Mutating an antibody against a nuclear transport factor 2 family protein

A surface rich in glycine, alanine and proline offers an antibody few large side chains to grip, leaving it to work with small nonpolar patches and exposed backbone. This site on a nuclear transport factor 2 family protein from Mesorhizobium posed that problem, with acidic residues and a few bulkier hydrophobic ones nearby. All structures and binding effects described here were predicted by computation, not measured.

Target sequence: MSQTDEGLISAAVERYILAMSVADEEGLRSIFHPSASVIGNYQNAVEWLSVDAYVGEVLGAGLPPNHGPSWTISLIDVTNDAGIVKIENEFGSMKFTDYLSLLKISGEWKIVSKLYHLHQ

Starting antibody variable domains: VH: QVQLVQSGAEVKKTGSSVKVSCKASGYTSTAYFIHWVRQAPGQALEWMGHFFLAEDETKYNDKFKGRVTLTVDRSMSTAYMELSSLRSEDTAMYYCKTDYKRSSYWGQGTMVTVSS VL: DIVMTQSPDSLAVSLGERATINCKSSQSLLDPYLKLNYLTWYQQKPGQPPKLLIYWASYRASGVPDRFSGSGSGTDFTLTISSLQAEDVAVYYCQNYNLRRLTFGQGTKVEIK

A model of the two together, with the target as the first chain:
């Protein structure tokens, strides 16, 4: 039932985007595997964050809430219990490309890696 | 609902040390930054450093050159700022603060008076 | 360090009139990725800790009256009190918010004329 898994992954992406958009700590922790990494270039340096550090920075940054996030899944590829997703999303004037790696664990899809690019 | 309550005023002699506590209520996560900021009488606010709870990392204002030590006791939900080798110019109100989501929370301040 | 310079140092304004406070940073506070400015405004009354008014240059904090507004971008920022009230007598600080280091303006004292 690969259609079902793609639907579940799409729902996980939605939960991730919505949790990010309002700095929902519990939401973020429910979608990310505890051992996941968040990786990208920010402010001329490589970020390589644990989930705890990532959530702490999201909560500490105090970004204005975005109640109308926009995103497009441009690629979804699933092999049994492993998947990848490429997301183009916009938060106001900010544009992101997220590459997510996901693993199905006990019937649930968890993000095990986020690799991002923040467009200027 | 984060509230920060600091320890009471201190009168200290030059060359000694002071340790100010900052007890947090409403902590539901270990992912906070705790900043320490001071204000000498009639002067601007001055950042001393921070503790990042998620990674147990500290950053300090180089002005203090290792005289400041920031620690956290997670079991007591309490942050500490210790300033050593006190000078008369260290006389100031000392604040802890944290930023949580879209809010900034400040302790009530701790007056530290340094005299010879 | 990013130096924050406020003007004026003090300001006397009649009740109900507009108060305008300027803040200039020595370097741009605009994050080129977030398109938001690392600029915060605080109000401080005697014997009290600072109170957050404006974050990210232009967003009012919860419970802050509509008469307070922030504007500007890059290196030049403004706090405006559109109709000064008696309870607005305070010292106002701008702050560069950088996760690695915070710097504050010298403050602007607002008084009733």
């Amino acid at each position: 039932m690969s259609q079902t898994d793609e639907g579940l992954i799409s729902a996980a992406v939605e939960r991730y985007i919505l949790a990010m958009s309002v700095a929902d700590e519990e939401g973020l922790r429910s979608i990310f595997h505890p051992s996941a990494s968040v990786i990208g270039n920010y402010q001329n340096a490589v970020e390589w964050l644990s989930v705890d550090a990532y959530v702490g920075e999201v909560l500490g940054a105090g970004l204005p809430p975005n109640h109308g996030p926009s995103w497009t899944i441009s690629l979804i590829d699933v092999t049994n219990d492993a998947g990848i997703v490429k997301i183009e999303n916009e938060f106001g004037s900010m544009k992101f490309t997220d590459y997510l790696s996901l693993l199905k664990i006990s019937g649930e899809w968890k993000i095990v890696s986020k690799l991002y690019h923040l467009h200027q | 609902q984060v509230q920060l309550v600091q320890s009471g005023a201190e009168v200290k002699k030059t060359g000694s040390s002071v340790k100010v506590s900052c007890k947090a209520s409403g902590y539901t996560s270990t992912a906070y930054f705790i900043h320490w900021v001071r204000q000498a009488p009639g002067q601007a606010l001055e950042w001393m450093g921070h503790f990042f709870l998620a990674e147990d990392e500290t950053k300090y204002n180089d002005k203090f050159k290792g005289r400041v030590t920031l620690t956290v006791d997670r079991s007591m939900s309490t942050a500490y700022m210790e300033l050593s080798s006190l000078r008369s110019e260290d006389t100031a109100m000392y604040y802890c603060k944290t930023d949580y989501k879209r809010s900034s929370y400040w302790g009530q301040g701790t007056m530290v008076t340094v005299s010879s | 360090d990013i130096v924050m310079t406020q003007s004026p140092d003090s300001l006397a304004v009649s009740l109900g009139e507009r108060a305008t406070i300027n803040c200039k940073s020595s370097q741009s506070l605009l994050d080129p990725y977030l398109k938001l400015n690392y600029l915060t405004w605080y109000q401080q009354k005697p014997g009290q800790p600072p109170k957050l008014l404006i974050y990210w240059a232009s967003y009012r904090a919860s419970g802050v009256p509509d008469r307070f507004s922030g504007s500007g971008s890059g290196t030049d920022f403004t706090l405006t009190i559109s109709s000064l009230q008696a309870e607005d007598v305070a010292v106002y600080y701008c702050q560069n918010y950088n996760l690695r280091r915070l710097t504050f303006g010298q403050g602007t004292k607002v008084e009733i004329k």

Heavy-chain residues carry the prefix H:, light-chain residues L:, and target residues no prefix. Numbering is sequential along each chain and follows no antibody scheme.

In the starting model, the heavy chain lay against the helical stretch from Asp52 to Leu59. CDR-H3 and CDR-L2 shared the following loop, Gly62 to Pro65, while CDR-L1 reached Tyr42, Met94, Leu118 and Gln120. Each mutant was made from the best design so far.

L:Tyr38→Gln, in CDR-L1, improved predicted binding over the starting design. The tyrosine had formed a hydrogen bond with Tyr42, whereas glutamine made no lasting contact with the target. Elsewhere, H:Ala31 came against Asp52 and L:Arg100 formed a salt bridge with Glu57. Removing the ring may have let the antibody settle more favorably against the acidic helix. The mutation was carried forward.

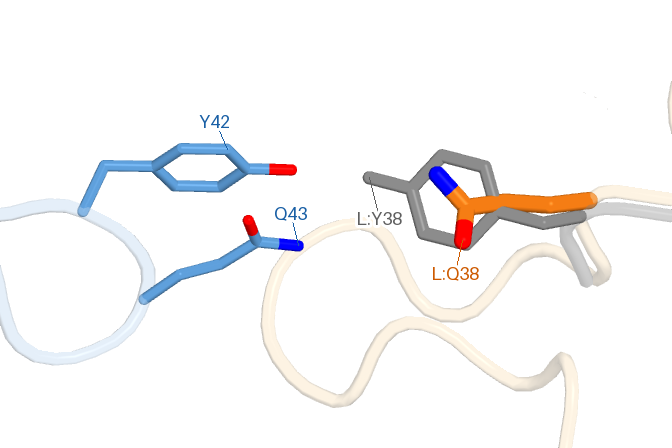
L:Tyr38→Gln near Tyr42 and Gln43, with the old side chain in gray, the new one in orange and target residues in blue. These views use one predicted model apiece and draw its polar contacts as dashes; only those that persist from model to model count as bonds in the text.

With H:Arg102→Gln, in CDR-H3, the mutant outperformed the best design so far in silico by a wide margin. Arginine had stretched along Gly62, Leu63, Pro64 and Pro65 and hydrogen-bonded to the Leu63 backbone. Glutamine kept that bond and the Pro65 contact, and the neighboring H:Lys101 gained a hydrogen bond to the Val22 backbone. A shorter, neutral amide probably suited this uncharged loop because it could satisfy the backbone without drawing a positive charge out of water. This mutation was also kept.

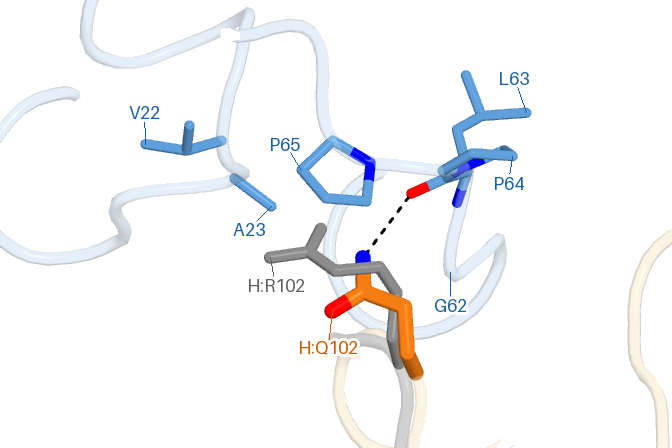
H:Arg102→Gln with Val22, Ala23 and the loop from Gly62 to Pro65.

Combining L:Leu34→Phe in CDR-L1 with L:Tyr97→Phe in CDR-L3 improved predicted binding. L:Leu34 had touched only Met94, but the phenylalanine also reached Tyr42 and Leu63. L:Phe97 stayed against Ala61 and, lacking a hydroxyl, lost the hydrogen bond to the Gly60 backbone. The bonds from H:Lys101 to Val22 and from L:Asp31 to Gln43 also disappeared. Broader hydrophobic contact may have outweighed these polar losses, although neither mutation could be credited alone. Both became part of the best design so far.

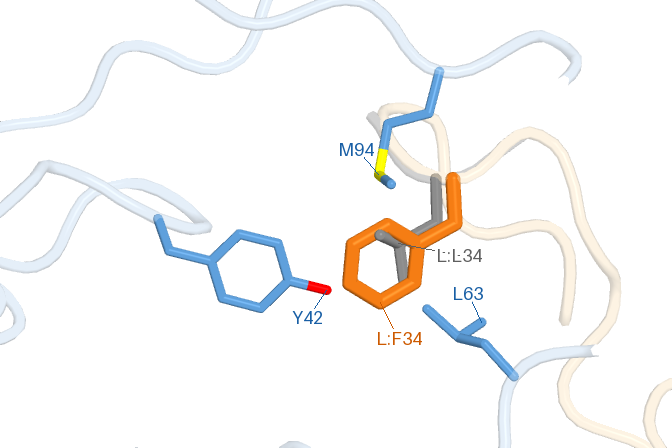
L:Leu34→Phe among Tyr42, Leu63 and Met94.

L:Tyr33→Leu, in CDR-L1, greatly reduced predicted binding. Tyrosine had rested against Tyr42, Leu118 and Gln120 and hydrogen-bonded to Gln120. Leucine touched Tyr42, Met94 and Leu118 but no longer reached Gln120. L:Asp31 lost its bond to Tyr42 and L:Phe97 left Ala61, although L:Arg100 gained contact with Gly60. Nonpolar contact alone seemed insufficient at this position, and the tyrosine was retained.

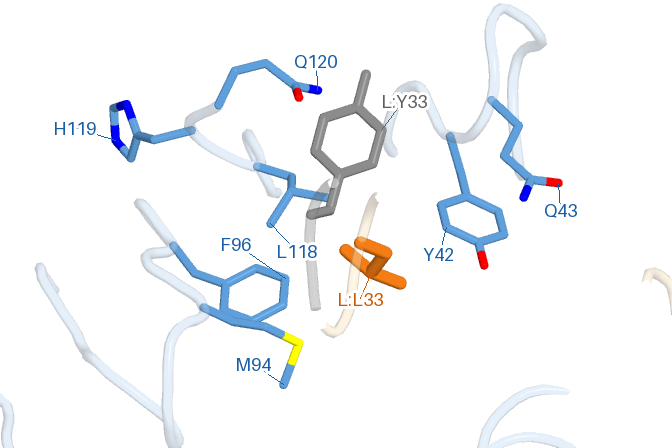
L:Tyr33→Leu with surrounding target residues, including Tyr42, Met94, Leu118 and Gln120.

The CDR-L1 pair L:Tyr33→Gln and L:Phe34→Leu left predicted binding essentially unchanged. Glutamine touched Tyr42, Leu118 and Gln120, as tyrosine had, and replaced the hydrogen bond to Gln120 with bonds to the backbones of Asn41, Gln43 and Leu118. L:Leu34 kept Tyr42 and Met94 but lost Leu63, and L:Leu36 left Pro64. Unlike leucine, both tyrosine and glutamine have a polar tip, which suggested that hydrogen bonding mattered at L:33, though the second mutation blurred the comparison. The pair was not adopted.

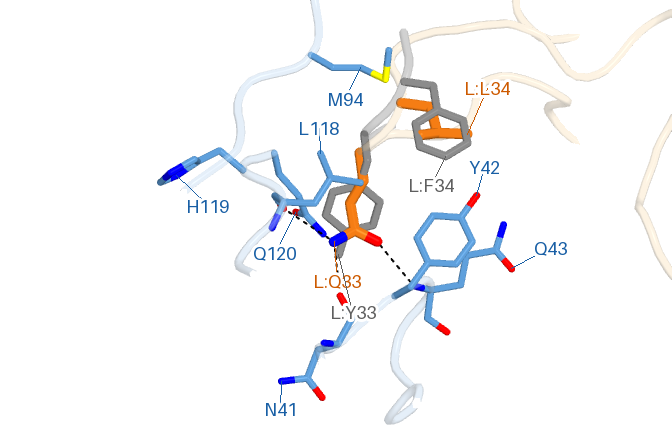
L:Tyr33→Gln and L:Phe34→Leu near Asn41 to Gln43, Met94 and Leu118 to Gln120.

The mutant carrying L:Leu36→Trp, also in CDR-L1, underperformed badly in silico. Leucine had lain against Pro64, whereas tryptophan met Phe91 and Met94, and L:Trp56 came to rest against Gly62. The indole may have been too large for the space beside the proline, so that its new hydrophobic contacts came at the cost of the original fit. Leucine stayed.

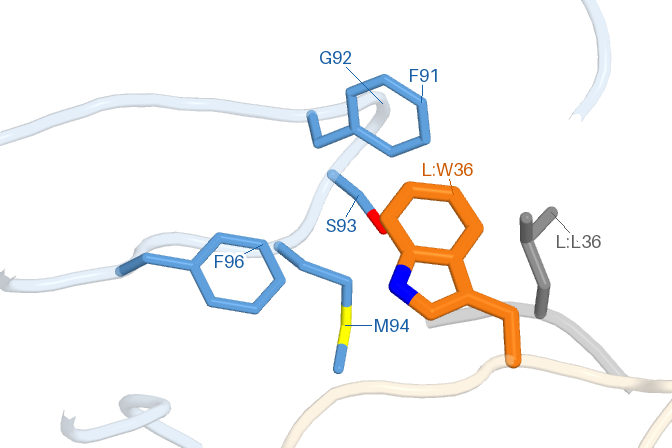
L:Leu36→Trp near Phe91 to Met94 and Phe96, with the earlier antibody superimposed on the new pose.

L:Leu36→Ile in CDR-L1, together with L:Arg100→Gln in CDR-L3, sharply reduced predicted binding. The original residues had supplied the Pro64 contact and the salt bridge to Glu57. The mutant could not be placed reliably on the target, so there were no new contacts to explain the result. Isoleucine branches closer to the backbone than leucine, and glutamine cannot form a salt bridge; either or both could have been responsible. Neither was kept.

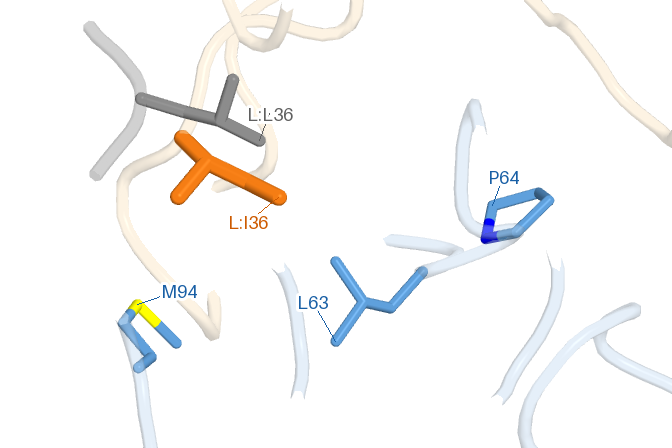
L:Leu36→Ile with Leu63, Pro64 and Met94.

L:Leu36→Arg, made alone, greatly reduced predicted binding and was discarded. No dependable model of the complex emerged. The leucine's partner, Pro64, offered nothing to offset a positive charge, so arginine was plausibly a poor match. Taken with the tryptophan mutant, this suggested a position sensitive to both size and polarity.

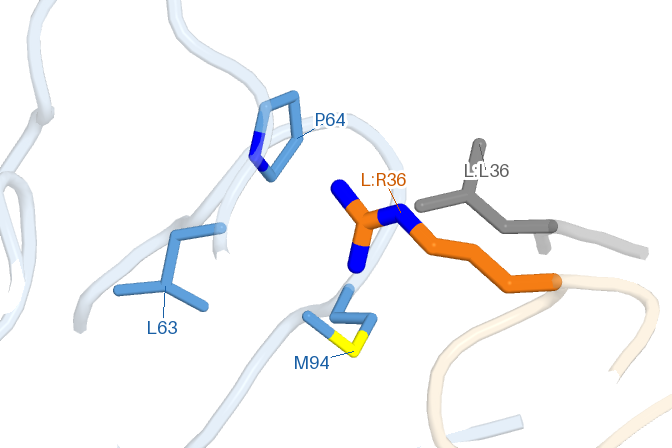
L:Leu36→Arg with Leu63, Pro64 and Met94.

After L:Phe97→Gly, in CDR-L3, predicted binding was about the same. The ring had touched Ala61, and glycine had no persistent partner on the target. That an entire side chain could go at so little cost implied that this contact contributed little. With no gain, the best design so far kept phenylalanine.

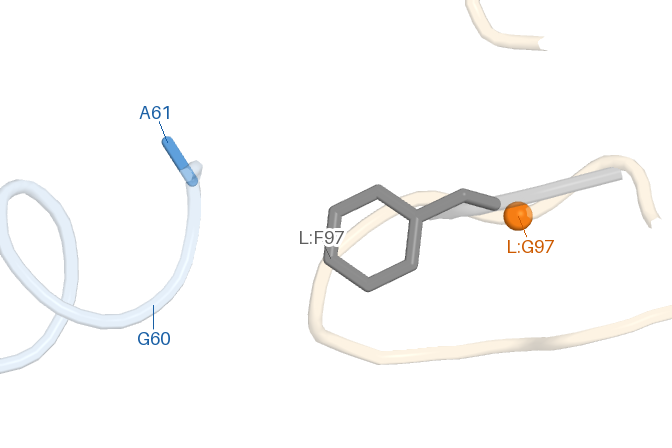
L:Phe97→Gly beside Gly60 and Ala61.

H:Ser29→Lys, in CDR-H1, performed on a par with the best design so far in silico. Serine had hydrogen-bonded to Glu25, while lysine only grazed it. No salt bridge formed despite the opposite charges, perhaps because the long, flexible side chain was as well accommodated in water. The serine remained.

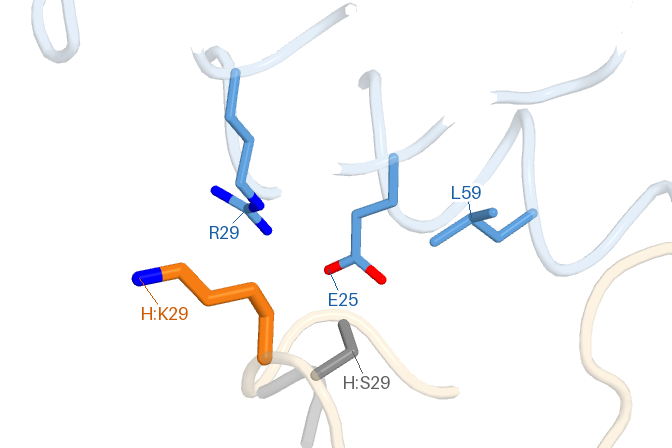
H:Ser29→Lys with Glu25, Arg29 and Leu59.

L:Lys35→Gln in CDR-L1, paired with L:Tyr55→Leu in the framework, reduced predicted binding. Lysine had leaned on Ser93, which glutamine scarcely reached, and L:Leu55 touched Gly62 where the tyrosine had met Pro64. L:Asp31 and L:Tyr33 gained contacts with Gln43, but H:Phe33 lost Glu57. Thinner coverage of Pro64 was one possible cause, although the effects of the two mutations could not be separated. Both were dropped.

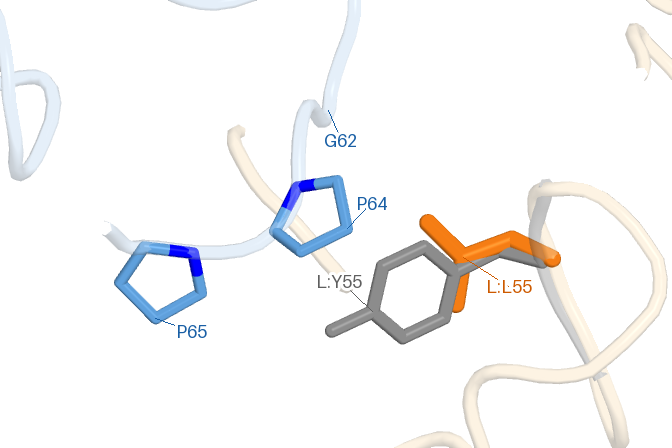
L:Tyr55→Leu near Gly62, Pro64 and Pro65.

The mutant combining H:Lys101→Phe in CDR-H3 with L:Phe34→Arg in CDR-L1 strongly underperformed in silico. Lysine had touched Ala23 and Leu59 and hydrogen-bonded to the backbone of each. Phenylalanine instead lay against Ala61 and Gly62, with its backbone bonded to that of Gly60. L:Arg34 made hydrogen bonds to Tyr42, Gly62 and Ser93 and touched Pro64 and Met94, but lost Leu63. Meanwhile, H:Gln102 lost its hold on both Leu63 and Pro65. The new polar contacts apparently did not compensate for a displaced CDR-H3 or for a charge in a hydrophobic patch, and the pair was rejected.

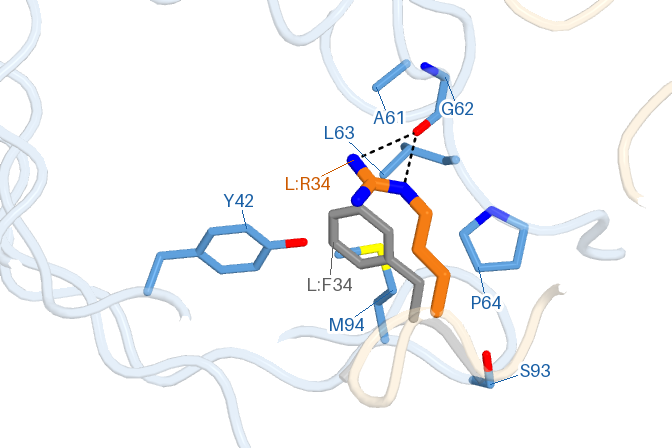
L:Phe34→Arg among Tyr42, Ala61 to Pro64, Ser93 and Met94.

L:Pro32→Thr with L:Tyr33→Leu, both in CDR-L1, greatly reduced predicted binding. Proline had only brushed Gln120, and threonine was similarly marginal at Leu118. L:Leu33 found nonpolar partners in Tyr42, Phe96 and Leu118 but again gave up Gln120 and its hydrogen bond. Replacing the rigid proline therefore did not rescue the leucine, consistent with a need for a polar tip at L:33. Neither mutation was carried forward.

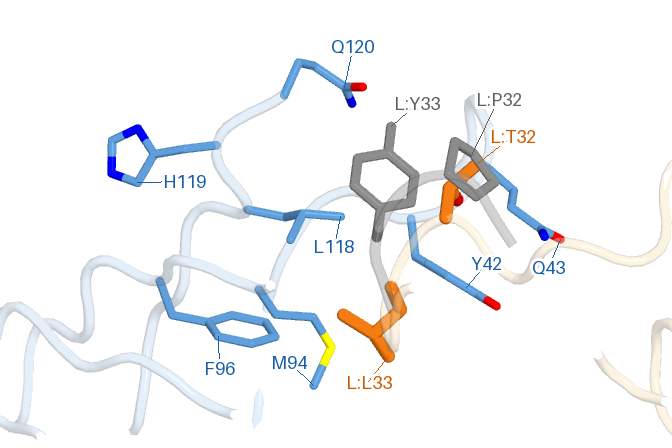
L:Pro32→Thr and L:Tyr33→Leu with target residues including Tyr42, Met94, Phe96, Leu118 and Gln120.

When H:Ala31→Lys in CDR-H1 was combined with L:Trp56→His in CDR-L2, predicted binding was severely reduced. Alanine had sat against Asp52, while tryptophan had covered Leu63 and Pro64 and hydrogen-bonded to the backbones of Ala61 and Gly62. The mutant's placement was too uncertain to reveal new contacts. The smaller histidine ring may have failed to span the loop, or lysine may have crowded the helix despite its complementary charge. Both mutations were set aside.

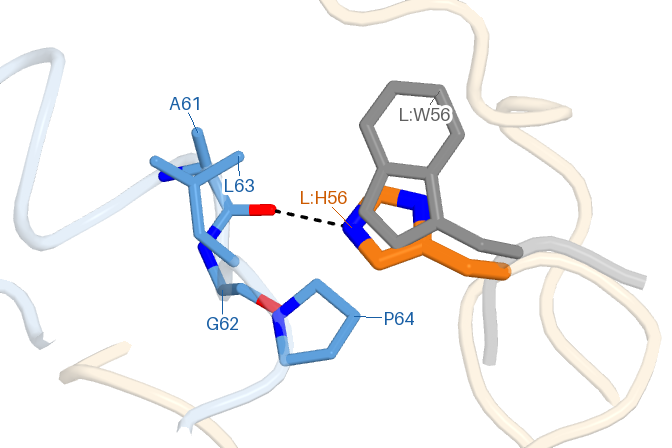
L:Trp56→His beside Ala61, Gly62, Leu63 and Pro64.

H:Phe52→Gln, in CDR-H2, underperformed in silico. The ring had covered Ala53 and Gly56, whereas glutamine made only a glancing contact with Ala53. Some light-chain contacts with Glu57, Ala61 and Pro64 were lost too, despite gains at Glu25 and Gly60. Alanine and glycine a turn apart leave a flat patch on a helix, which probably suited an aromatic ring better than a flexible amide. Phenylalanine was retained.

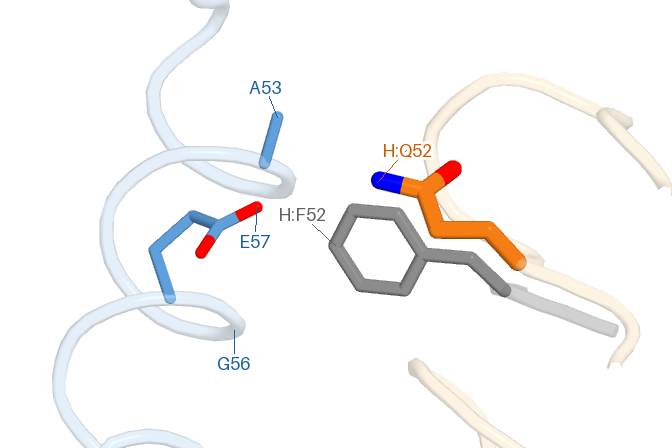
H:Phe52→Gln with Ala53, Gly56 and Glu57.

H:Phe52→Asp in CDR-H2 plus L:Asp31→Ser in CDR-L1 greatly reduced predicted binding. The replaced residues had covered Ala53 and Gly56 and hydrogen-bonded to Tyr42, respectively, and no trustworthy bound structure showed what their replacements did. Aspartate at H:52 would remove the ring and put a negative charge near the target's Asp52 and Glu57, though the serine could also have contributed. The pair was discarded.

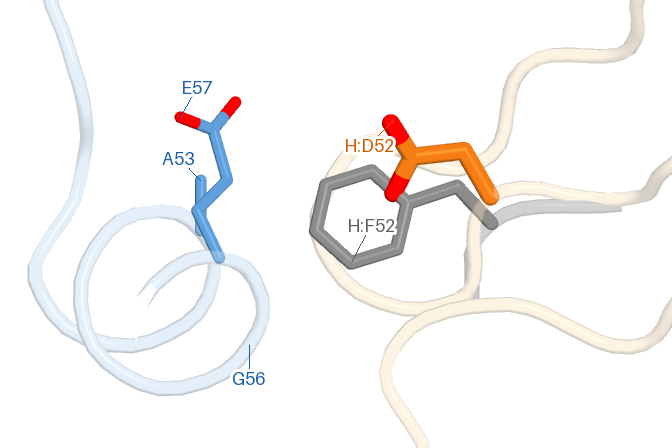
H:Phe52→Asp near Ala53, Gly56 and Glu57, with the mutant superimposed on the earlier design's pose.

The best design overall carried L:Tyr38→Gln, H:Arg102→Gln, L:Leu34→Phe and L:Tyr97→Phe. It far outperformed the starting antibody in silico, and its interface was predicted with confidence.

Final antibody variable domains: VH: QVQLVQSGAEVKKTGSSVKVSCKASGYTSTAYFIHWVRQAPGQALEWMGHFFLAEDETKYNDKFKGRVTLTVDRSMSTAYMELSSLRSEDTAMYYCKTDYKQSSYWGQGTMVTVSS VL: DIVMTQSPDSLAVSLGERATINCKSSQSLLDPYFKLNQLTWYQQKPGQPPKLLIYWASYRASGVPDRFSGSGSGTDFTLTISSLQAEDVAVYYCQNFNLRRLTFGQGTKVEIK

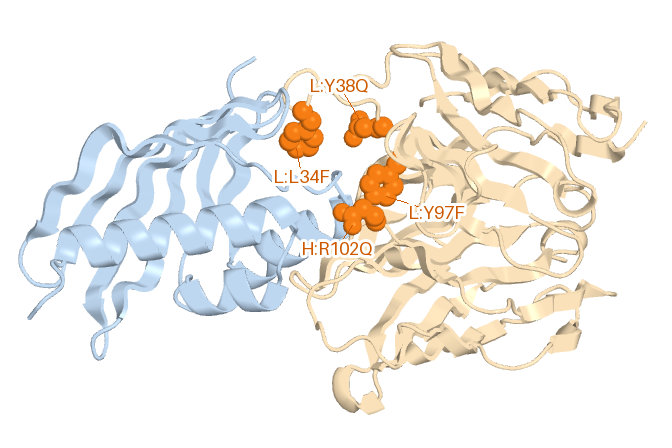
The whole final complex, with the target in pale blue, the antibody in pale orange and the side chains that differ from the start as orange spheres.

Along the target's stretch from Leu59 to Pro65, the predictions favored backbone hydrogen bonds combined with close nonpolar cover. Neutral glutamine was much preferred to arginine at H:102, beside the backbone bonds of H:Lys101, while L:Leu36, L:Tyr55 and L:Trp56 gathered around Pro64. Near Tyr42, they favored a polar-tipped side chain reaching Gln120 at L:33, a hydrophobic one at L:34 and glutamine over tyrosine at L:38. On the helix, the preferred design had an aromatic ring at H:52 and a salt bridge from L:Arg100 to Glu57. Support for H:101, L:34, L:55, L:56 and L:100 came only from paired mutations and was less certain. H:29 and L:97 each tolerated the change tested alone. The clearest choices to avoid, by these predictions, were leucine at L:33, a bulky or positively charged residue at L:36 and a polar replacement for the ring at H:52.